The target was a viral sliding clamp, with the sequence: MQLSKETVEILSNFAKINPSVVLKPGTFINTKSVNNVLYASATIKDQIDSELRIYSLGELIGVANMIGLPAQVTEDGEYITIKNAAGGKSMAKIKMAEAGTIIHPKKAISIPTASVVFELTEEQLKQIMKSASTMSLVDLHFVNDGRKILARLTGGDANSNTFEIPVADDYEGNDANFDFIVALGNMKMTDAKYKVMIAKEGAICFEGANASYIISLDAKSKYTA

The starting binder was a nanobody (VHH), numbered sequentially along its chain: QVQLAETGGGLVQPGGARTLSCAASESDFEFFVMGWYRQAPGKPRELVAEIGLQGISNYGDSLKGRFTISRDNAANTVNLQMNNLAPEDTALYYCNARDFFVVAPEHYWGQGTQVTVSS

This is the structural model for those sequences.
């Protein structure tokens, strides 16, 4: 495959979710956290020609940046070879992980039926993440307040400090009462605009232009139609 | 193919309690919405309780908060705690599973376990 800067940026984000990855033939890539509560996927512009089992995604990214992008990435079943696509003489070889040694998604997943749908702006996401860091808050609640959705940050107990902002004034599913809870430690997405799709069965999707993220909701989440 | 095995049925006195358990043969158990249904003789099968991927639960309207569903994703089990049982709770109780991430999923059913409430 020819590995572009844009694909390396997506893979750098995936490395925050799982240090290993399995790349399969095509243009679709995915990963999941080892504890299986966070799934991420993307359609990349680069064509993957054959399966690449990468034990240390951080090492591959570091080598690709060192060699220079775009990089030519090939494999012989035992090693992954990285060269500059412009025909430079530098070459790196990384041993391919053995089959079955990497935790990775067995299938692509998506939200089949959303109970609540709204848009989260990049500015709102930045404010949520910055406020959580500043105030040491760990849970993100999406709650309805009449006809709007509030993003409410809380700590781990009933007496915690809180922060909240409105994130939607008009949304799909506004005939229901809900409190959907996401652990902020699982919010590994990049700063961007996201279409947010929440399933009452216990999943939330952040669908962005470059990648999509599906996170399991906390068991204390509530939904009443 | 998911296989489900229910246990914990039997005879119980009115006002008594019972826990039903369901063991699932599935490596991706955390992707399944699990549930308990019941069917009394001559009546349609009805939802008792449903539990989402990480524990969000939903109950049938007629149960008045007497039942509690729980799941253990590490053990591939789902439990139904039934309290203050009455003769109208007499039924065959079925474990149910469906893959949440599949559009129009197949429902997998156990063989059922009989709960009989009588003096």
């Amino acid at each position: 495959m020819q590995l572009s800067k844009e694909t390396v940026e997506i893979l750098s984000n995936f490395a925050k979710i799982n240090p290993s990855v399995v790349l399969k033939p095509g243009t679709f890539i995915n990963t999941k956290s080892v504890n299986n509560v966070l799934y991420a996927s993307a359609t990349i512009k680069d064509q993957i020609d054959s399966e690449l089992r990468i034990y240390s995604l951080g090492e591959l990214i570091g080598v690709a940046n060192m060699i220079g992008l775009p990089a030519q990435v090939t494999e012989d079943g035992e090693y992954i070879t990285i060269k500059n696509a412009a025909g430079g003489k530098s070459m790196a070889k990384i041993k391919m992980a053995e089959a079955g040694t990497i935790i990775h998604p067995k299938k692509a997943i998506s939200i089949p039926t959303a109970s609540v749908v709204f848009e989260l702006t990049e500015e709102q996401l930045k404010q949520i993440m910055k406020s959580a860091s500043t105030m040491s808050l760990v849970d993100l609640h999406f709650v309805n307040d009449g006809r709007k959705i509030l993003a409410r940050l809380t700590g781990g107990d009933a007496n915690s400090n809180t922060f909240e902002i409105p994130v939607a004034d008009d949304y799909e599913g506004n005939d229901a009462n809900f409190d959907f809870i996401v652990a902020l430690g699982n919010m590994k997405m990049t700063d961007a605009k996201y279409k947010v799709m929440i399933a009452k069965e216990g999943a939330i999707c952040f669908e962005g232009a470059n990648a999509s993220y599906i996170i399991s909701l906390d068991a204390k989440s509530k939904y009443t139609a | 193919q998911v296989q489900l095995a229910e246990t914990g049925g039997g005879l119980v006195q009115p006002g008594g309690a019972r826990t039903l358990s369901c063991a699932a043969s599935e490596s991706d158990f955390e992707f399944f919405v699990m549930g308990w249904y019941r069917q009394a003789p001559g009546k349609p099968r009805e939802l008792v309780a449903e539990i989402g991927l990480q524990g969000i639960s939903n109950y049938g309207d007629s149960l008045k908060g007497r039942f509690t569903i729980s799941r253990d994703n590490a053990a591939n089990t789902v439990n139904l705690q039934m309290n203050n049982l009455a003769p109208e709770d007499t039924a065959l109780y079925y474990c149910n599973a469906r893959d949440f991430f599949v559009v129009a999923p197949e429902h997998y059913w156990g063989q059922g376990t009989q709960v009989t409430v009588s003096s």

All structures and binding outcomes described here were computational estimates, and none was measured.

## Trial 1: Q54G

When Q54G was made in the binder's CDR2, predicted recognition of the target improved. The glutamine had rested against target S216, whereas the glycine lay in light contact with target E201, G202 and L217 to A219. Glycine has no side chain and permits unusual backbone angles, so it may have let the loop settle closer to this surface. The variant became the baseline.

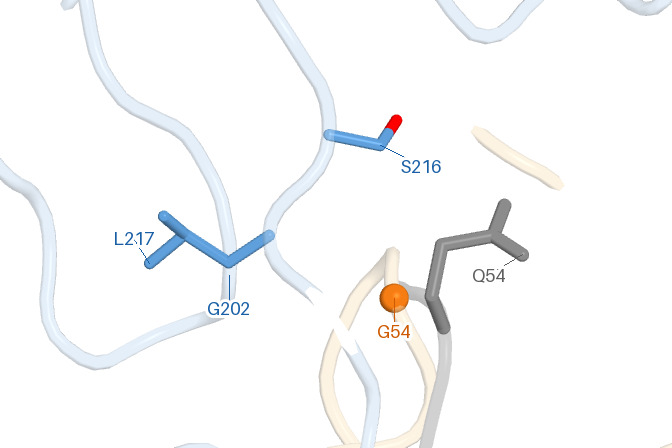
Q54G beside target G202, S216 and L217, with the old side chain in gray, the new one in orange and target residues in blue. Here and below, any dashes link polar atoms that lie close in one sampled model; the discussion ignores those that don't recur across predictions.

## Trial 2: E30Y + F100L

Variant E30Y + F100L showed increased predicted affinity relative to the baseline. In CDR1, the glutamate had hydrogen-bonded to target N36; the tyrosine still leaned on N36 but bonded to target K32. In CDR3, the leucine kept the phenylalanine's contacts with target A199 and E201 and gave up the one with P112. Binder L53 also came to rest against target G202.

Tyrosine offers both a broad ring and a hydroxyl, which plausibly suited the polar K32 and N36, but neither replacement was tested alone. Both were carried forward.

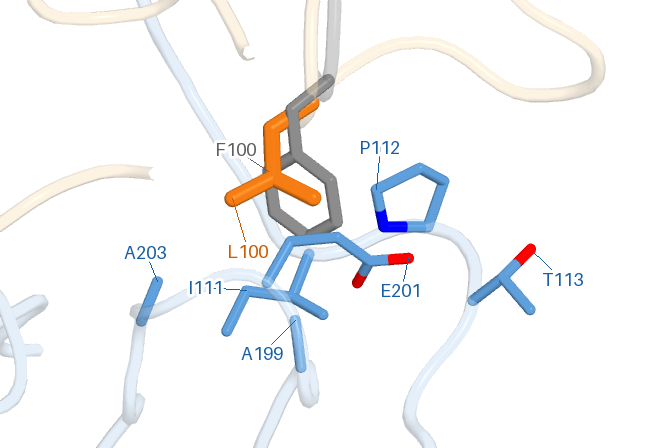
F100L among target P112, A199, E201 and A203.

## Trial 3: V33N

What V33N did to predicted binding was reduce it sharply. The CDR1 valine had sat against target E201, and with asparagine the binder could not be placed reliably. A small nonpolar group may have fitted against the glutamate's carbon chain in a way that a polar amide could not. V33 stayed.

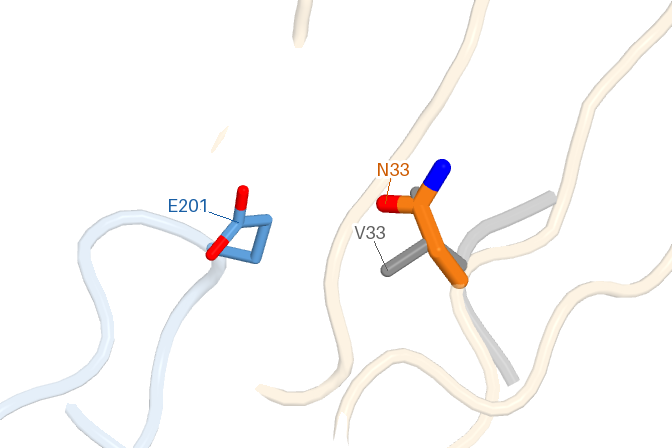
V33N next to target E201.

## Trial 4: F101D

The F101D variant's affinity was estimated to be far lower than that of the baseline. The CDR3 phenylalanine had occupied a largely hydrophobic patch formed by target I109, S110, I111, A203 and I214. The variant had no dependable binding arrangement, probably because aspartate both removed the ring and brought a charge to a nonpolar surface. It was discarded.

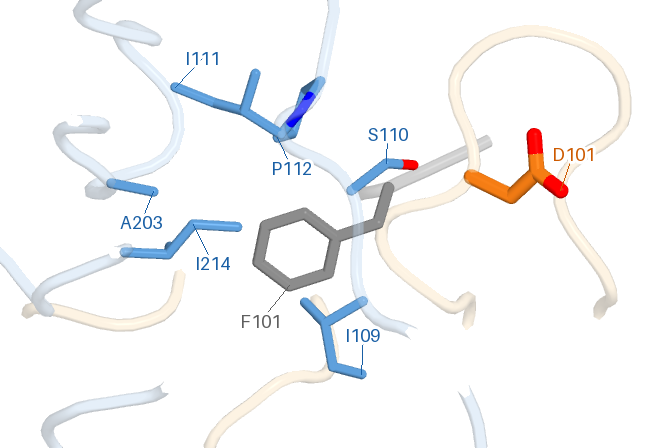
F101D with target I109, I111, A203 and I214.

## Trial 5: F101P

For F101P, the predicted verdict was strongly unfavorable, and again no convincing complex emerged. Proline is uncharged, but its small ring is unlikely to span the distance from target I109 to I214, and it constrains the backbone. Together with the aspartate result, this suggested that the position needed nonpolar bulk and reach. F101 was retained.

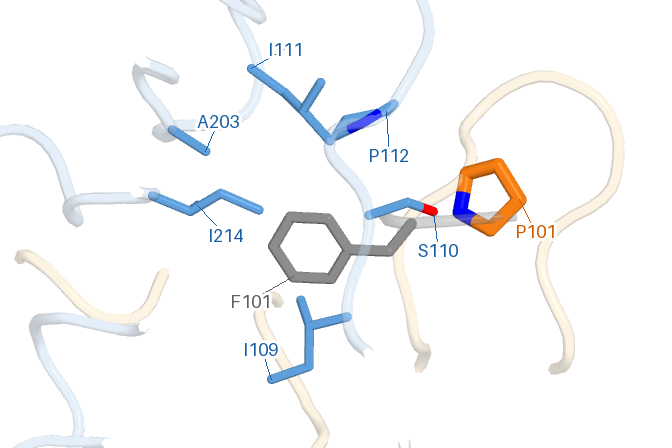
F101P with target I109, I111, A203 and I214.

## Trial 6: S27T + D28S

Next to be evaluated was S27T + D28S, which gave a far looser predicted binder than the baseline. Both original CDR1 residues had only grazed target K106, and the variant's placement was uncertain. Such light contacts did not explain so large a loss. Removing a negative charge near the lysine or disturbing the loop's shape were both possible causes. Neither replacement was kept.

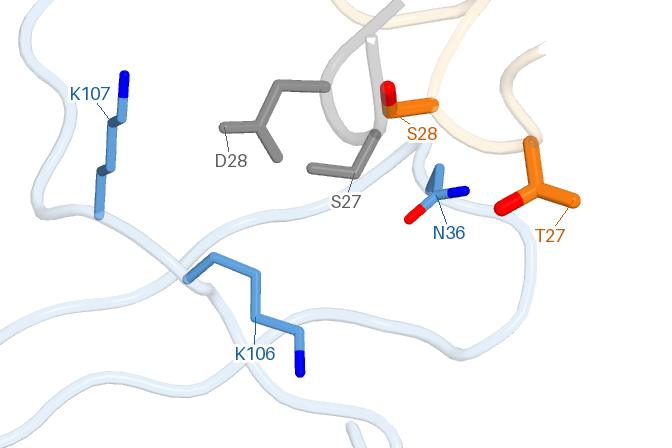
S27T + D28S near target N36, K106 and K107.

## Trial 7: L53Q + I56Y + L100W

With L53Q + I56Y + L100W, predicted recognition of the target deteriorated. Binder Q53 preserved the leucine's backbone hydrogen bond with target E201 and its contact with G202, and binder W100 still met target A199 and E201. Position 56 changed partners, from target A219 and S221 with isoleucine to K200 and E201 with tyrosine.

The binder as a whole shifted. Its F31 reached target S216 and its F101 formed a backbone hydrogen bond with target S110, but F101 lost target I214 and binder V103 lost target P112. The bulkier side chains may have displaced CDR3 from its hydrophobic seat, although no single replacement could be blamed. The baseline stood.

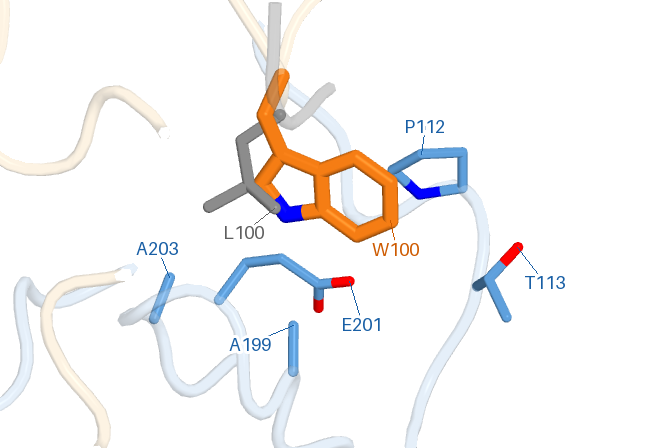
L100W among target P112, A199, E201 and A203.

## Trial 8: L100N

Variant L100N showed greatly decreased predicted affinity. The binder's leucine had lain against target A199 and E201, and asparagine, though similar in size, left the complex poorly defined. Phenylalanine and tryptophan had each maintained those contacts, which suggested that nonpolar character mattered more than exact size for reaching this spot. L100 remained.

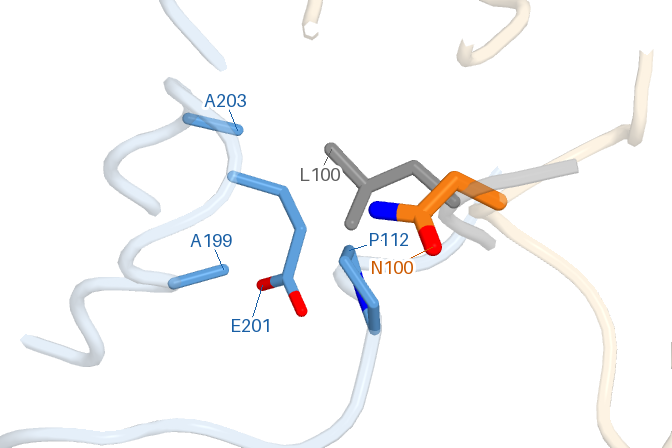
L100N among target P112, A199, E201 and A203.

## Trial 9: L53V

The predicted effect of L53V was to reduce binding severely. The CDR2 leucine had touched target G202 while its backbone hydrogen-bonded to that of E201; with valine, no reliable docking was found. Leucine and glutamine had both supported this bond, and neither branches at the beta carbon. Valine does, and may have crowded the paired backbones or fallen short of G202. It was not adopted.

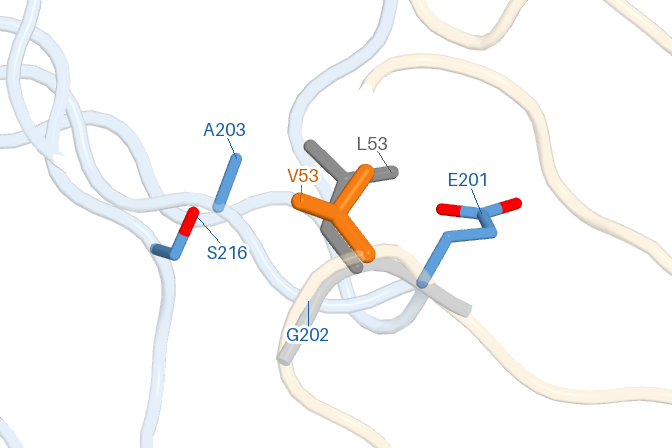
L53V beside target E201, G202 and S216.

## Trial 10: G54S

The affinity of G54S was estimated to be much lower than that of the baseline. The glycine had brushed target L217 and A219, and the serine brushed these along with G202 and D218. Elsewhere, binder Y30 lost its hydrogen bond to target K32. Since glycine had also outperformed glutamine, even a small side chain may have interfered with the seating of CDR2, with consequences reaching CDR1. G54 was kept.

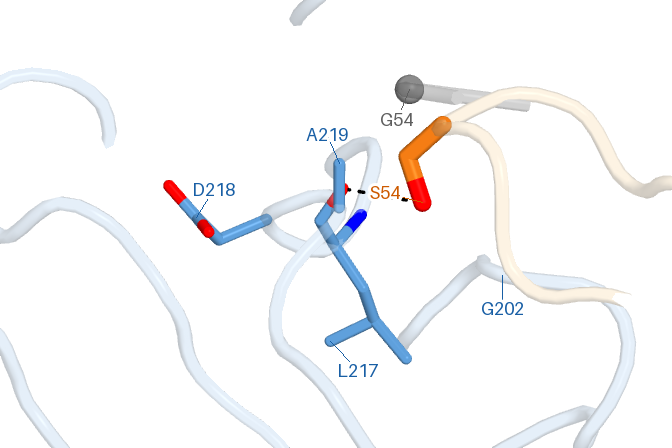
G54S against target G202, L217, D218 and A219.

## Trial 11: I56V

For I56V, the predicted verdict was favorable. The CDR2 isoleucine had contacted target A219 and S221, and the valine held these while adding G202 and L217. Losing one methyl group appeared to let the side chain sit more snugly while staying hydrophobic. This variant became the baseline.

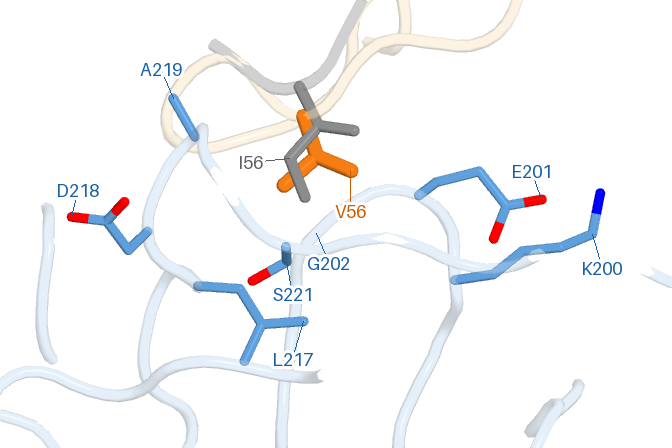
I56V among target G202, L217, A219 and S221.

## Trial 12: R98Y + V103P + A104N

The CDR3 combination R98Y + V103P + A104N gave a tighter predicted binder than the baseline. Arginine 98 had formed a salt bridge with target E201, which the tyrosine only skimmed. Proline took over the valine's contact with target P112, and position 104 made no lasting target contact with either residue.

The contacts did not account for the gain. Proline may have stiffened the loop in a useful shape, but that was not isolated. The salt bridge was evidently dispensable in this combination, and all three replacements were carried forward.

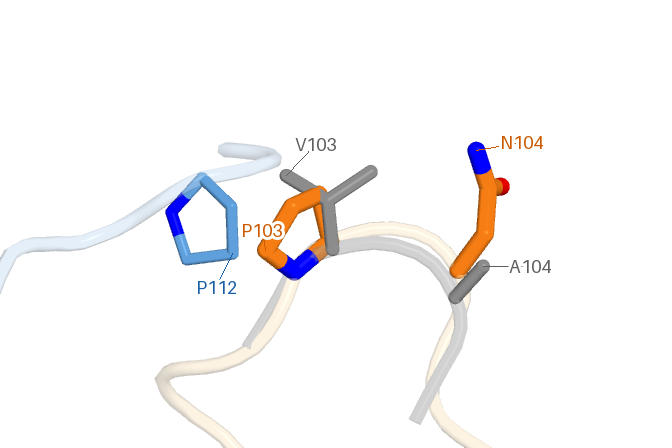
V103P + A104N near target P112.

## Trial 13: F31N + S57T

Once F31N + S57T was introduced, predicted recognition improved. The CDR1 phenylalanine had pressed against target K107 and I109, while the asparagine touched them only lightly. Position 57 in CDR2 had no persistent target contact before or after. However, binder G54 gained a backbone hydrogen bond with target A219, suggesting that a small readjustment outweighed the reduced contact. Which replacement caused it was unresolved, and both entered the baseline.

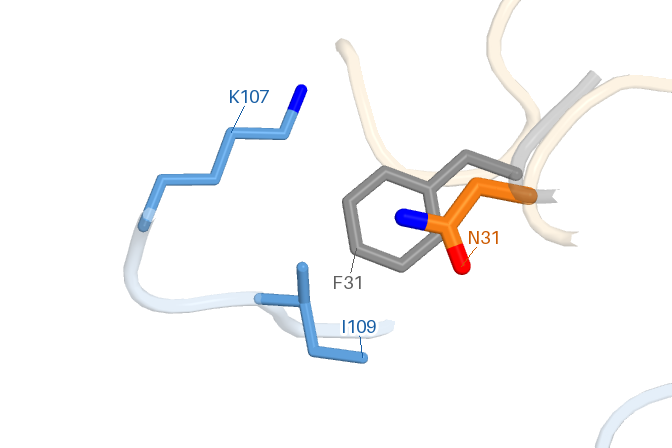
F31N beside target K107 and I109.

## Trial 14: V56I

Variant V56I, a reversion, showed decreased predicted affinity. In this baseline the valine lay against target G202, whereas the isoleucine met target L217, A219 and S221 instead. Valine had now been preferred in two backgrounds, and in both it reached G202 while isoleucine did not. A close fit there seemed to matter more than broader contact with the neighboring loop. V56 stayed.

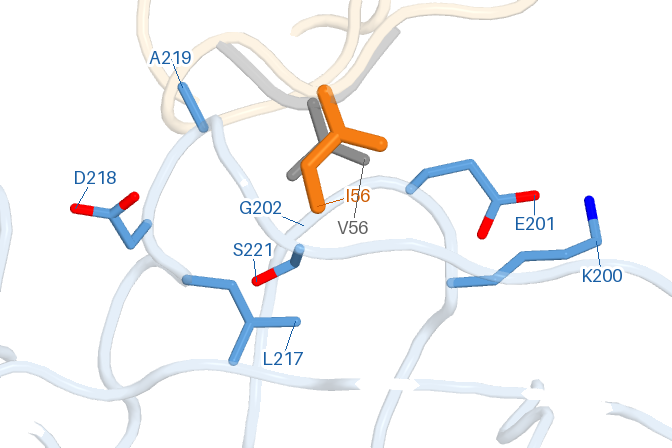
V56I among target G202, L217, A219 and S221.

## Trial 15: D28G + G52D + G54D

What D28G + G52D + G54D did to predicted binding was weaken it drastically, leaving no trustworthy arrangement. In the baseline, binder D28 had been in marginal contact with target K106 and binder G52 with target E201, while binder G54 had bonded to the backbone of target A219. The new aspartates probably crowded CDR2 and brought negative charge near target E201 and D218. D28 was also lost, so the causes could not be separated. The set was dropped.

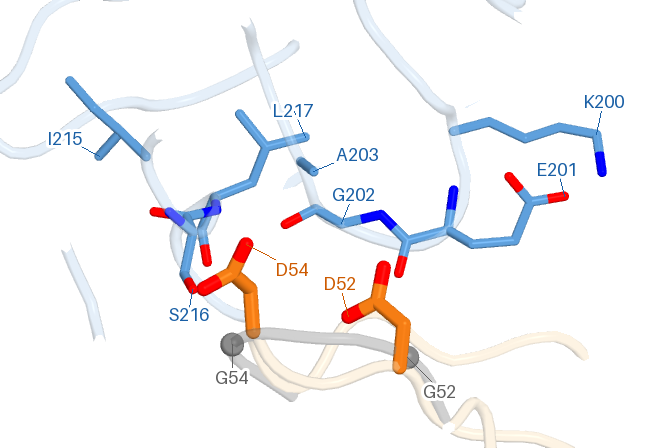
G52D + G54D, laid onto the earlier design's pose, near target E201, G202, S216 and L217.

## Trial 16: Y30F + V33Y + D99N

The Y30F + V33Y + D99N variant's affinity was estimated to be far below that of the baseline, and its position on the target could not be established. Y30F removed the hydroxyl from a residue that had hydrogen-bonded to target K32 and N36. V33Y put a large ring where valine had met target E201, and D99N neutralized the CDR3 partner in a salt bridge with target K107. Any of these could have contributed, and none was kept.

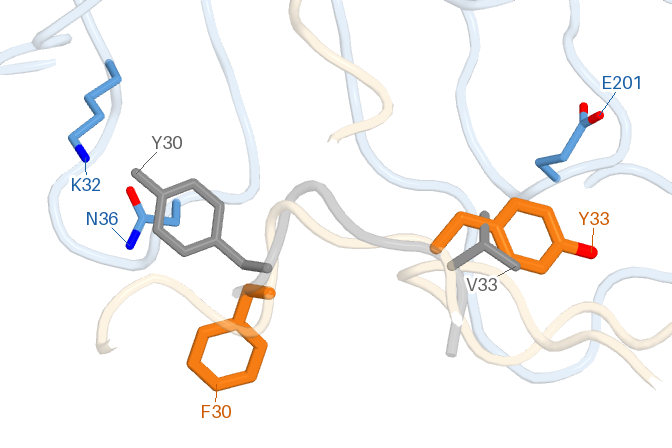
Y30F + V33Y with target K32, N36 and E201.

## Trial 17: L53F + F101L

For L53F + F101L, the predicted verdict was strongly unfavorable. Binder position 53 lost its backbone bond with target E201 and its contact with G202, and the phenylalanine merely glanced off target N35, N36 and S216. Binder L101 kept target I109 and I111 and bonded to the backbone of S110, but no longer reached A203 or I214. As in trial 7, that bond did not appear to compensate for lost hydrophobic contact, though CDR2 was disrupted here too. The baseline was unchanged.

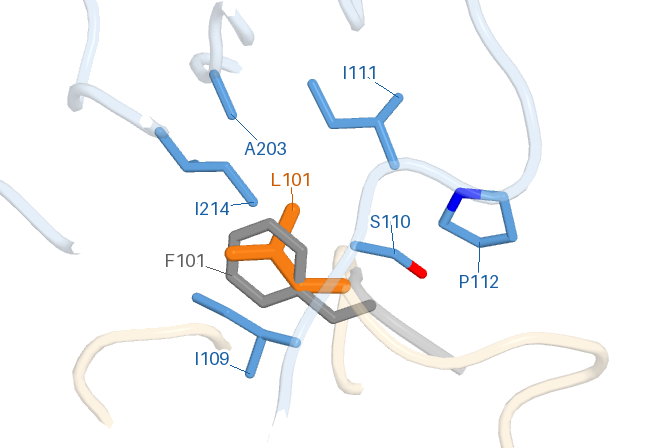
F101L with target I109, S110, I111, A203 and I214.

## The final design and the target's preferences

The best design came from trial 13 and was predicted to bind far better than the start, with a confidently modelled interface. It carried E30Y + F31N + Q54G + I56V + S57T + R98Y + F100L + V103P + A104N.

Its sequence was: QVQLAETGGGLVQPGGARTLSCAASESDFYNFVMGWYRQAPGKPRELVAEIGLGGVTNYGDSLKGRFTISRDNAANTVNLQMNNLAPEDTALYYCNAYDLFVPNPEHYWGQGTQVTVSS

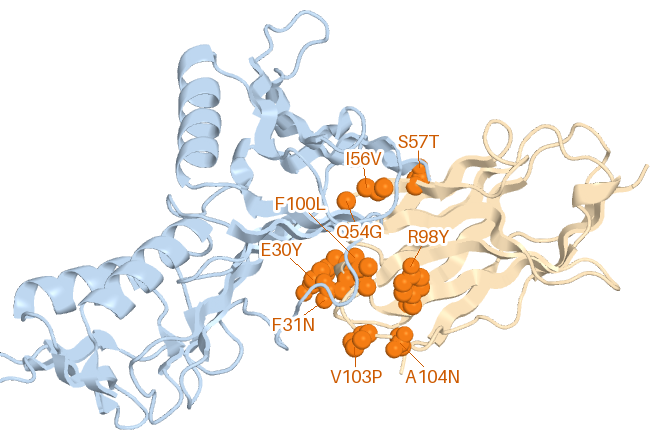
The whole final complex, with the target in pale blue, the binder in pale orange and side chains that differ from the start as orange spheres.

In CDR3, the predictions favored a large hydrophobic ring, F101, spanning target I109, I111, A203 and I214, and a nonpolar L100 against target A199 and E201. Binder P103 covered target P112 and binder D99 paired with target K107, though neither was tested alone.

In CDR2 they favored close backbone contact: binder L53 bonded to target E201, a glycine at 54 bonded to target A219, and a compact V56 beside target G202. In CDR1 they favored a small nonpolar V33 against target E201, and the best design used Y30 to hydrogen-bond with target K32 and N36.

The choices to avoid were asparagine at binder positions 33 and 100, aspartate or proline at 101, valine at 53, a side chain at 54 and added bulk at 56. Both combinations that removed binder D28 also fared very poorly. Overall, the predictions favored a well-filled hydrophobic patch and a closely seated CDR2 over simply touching more of the target.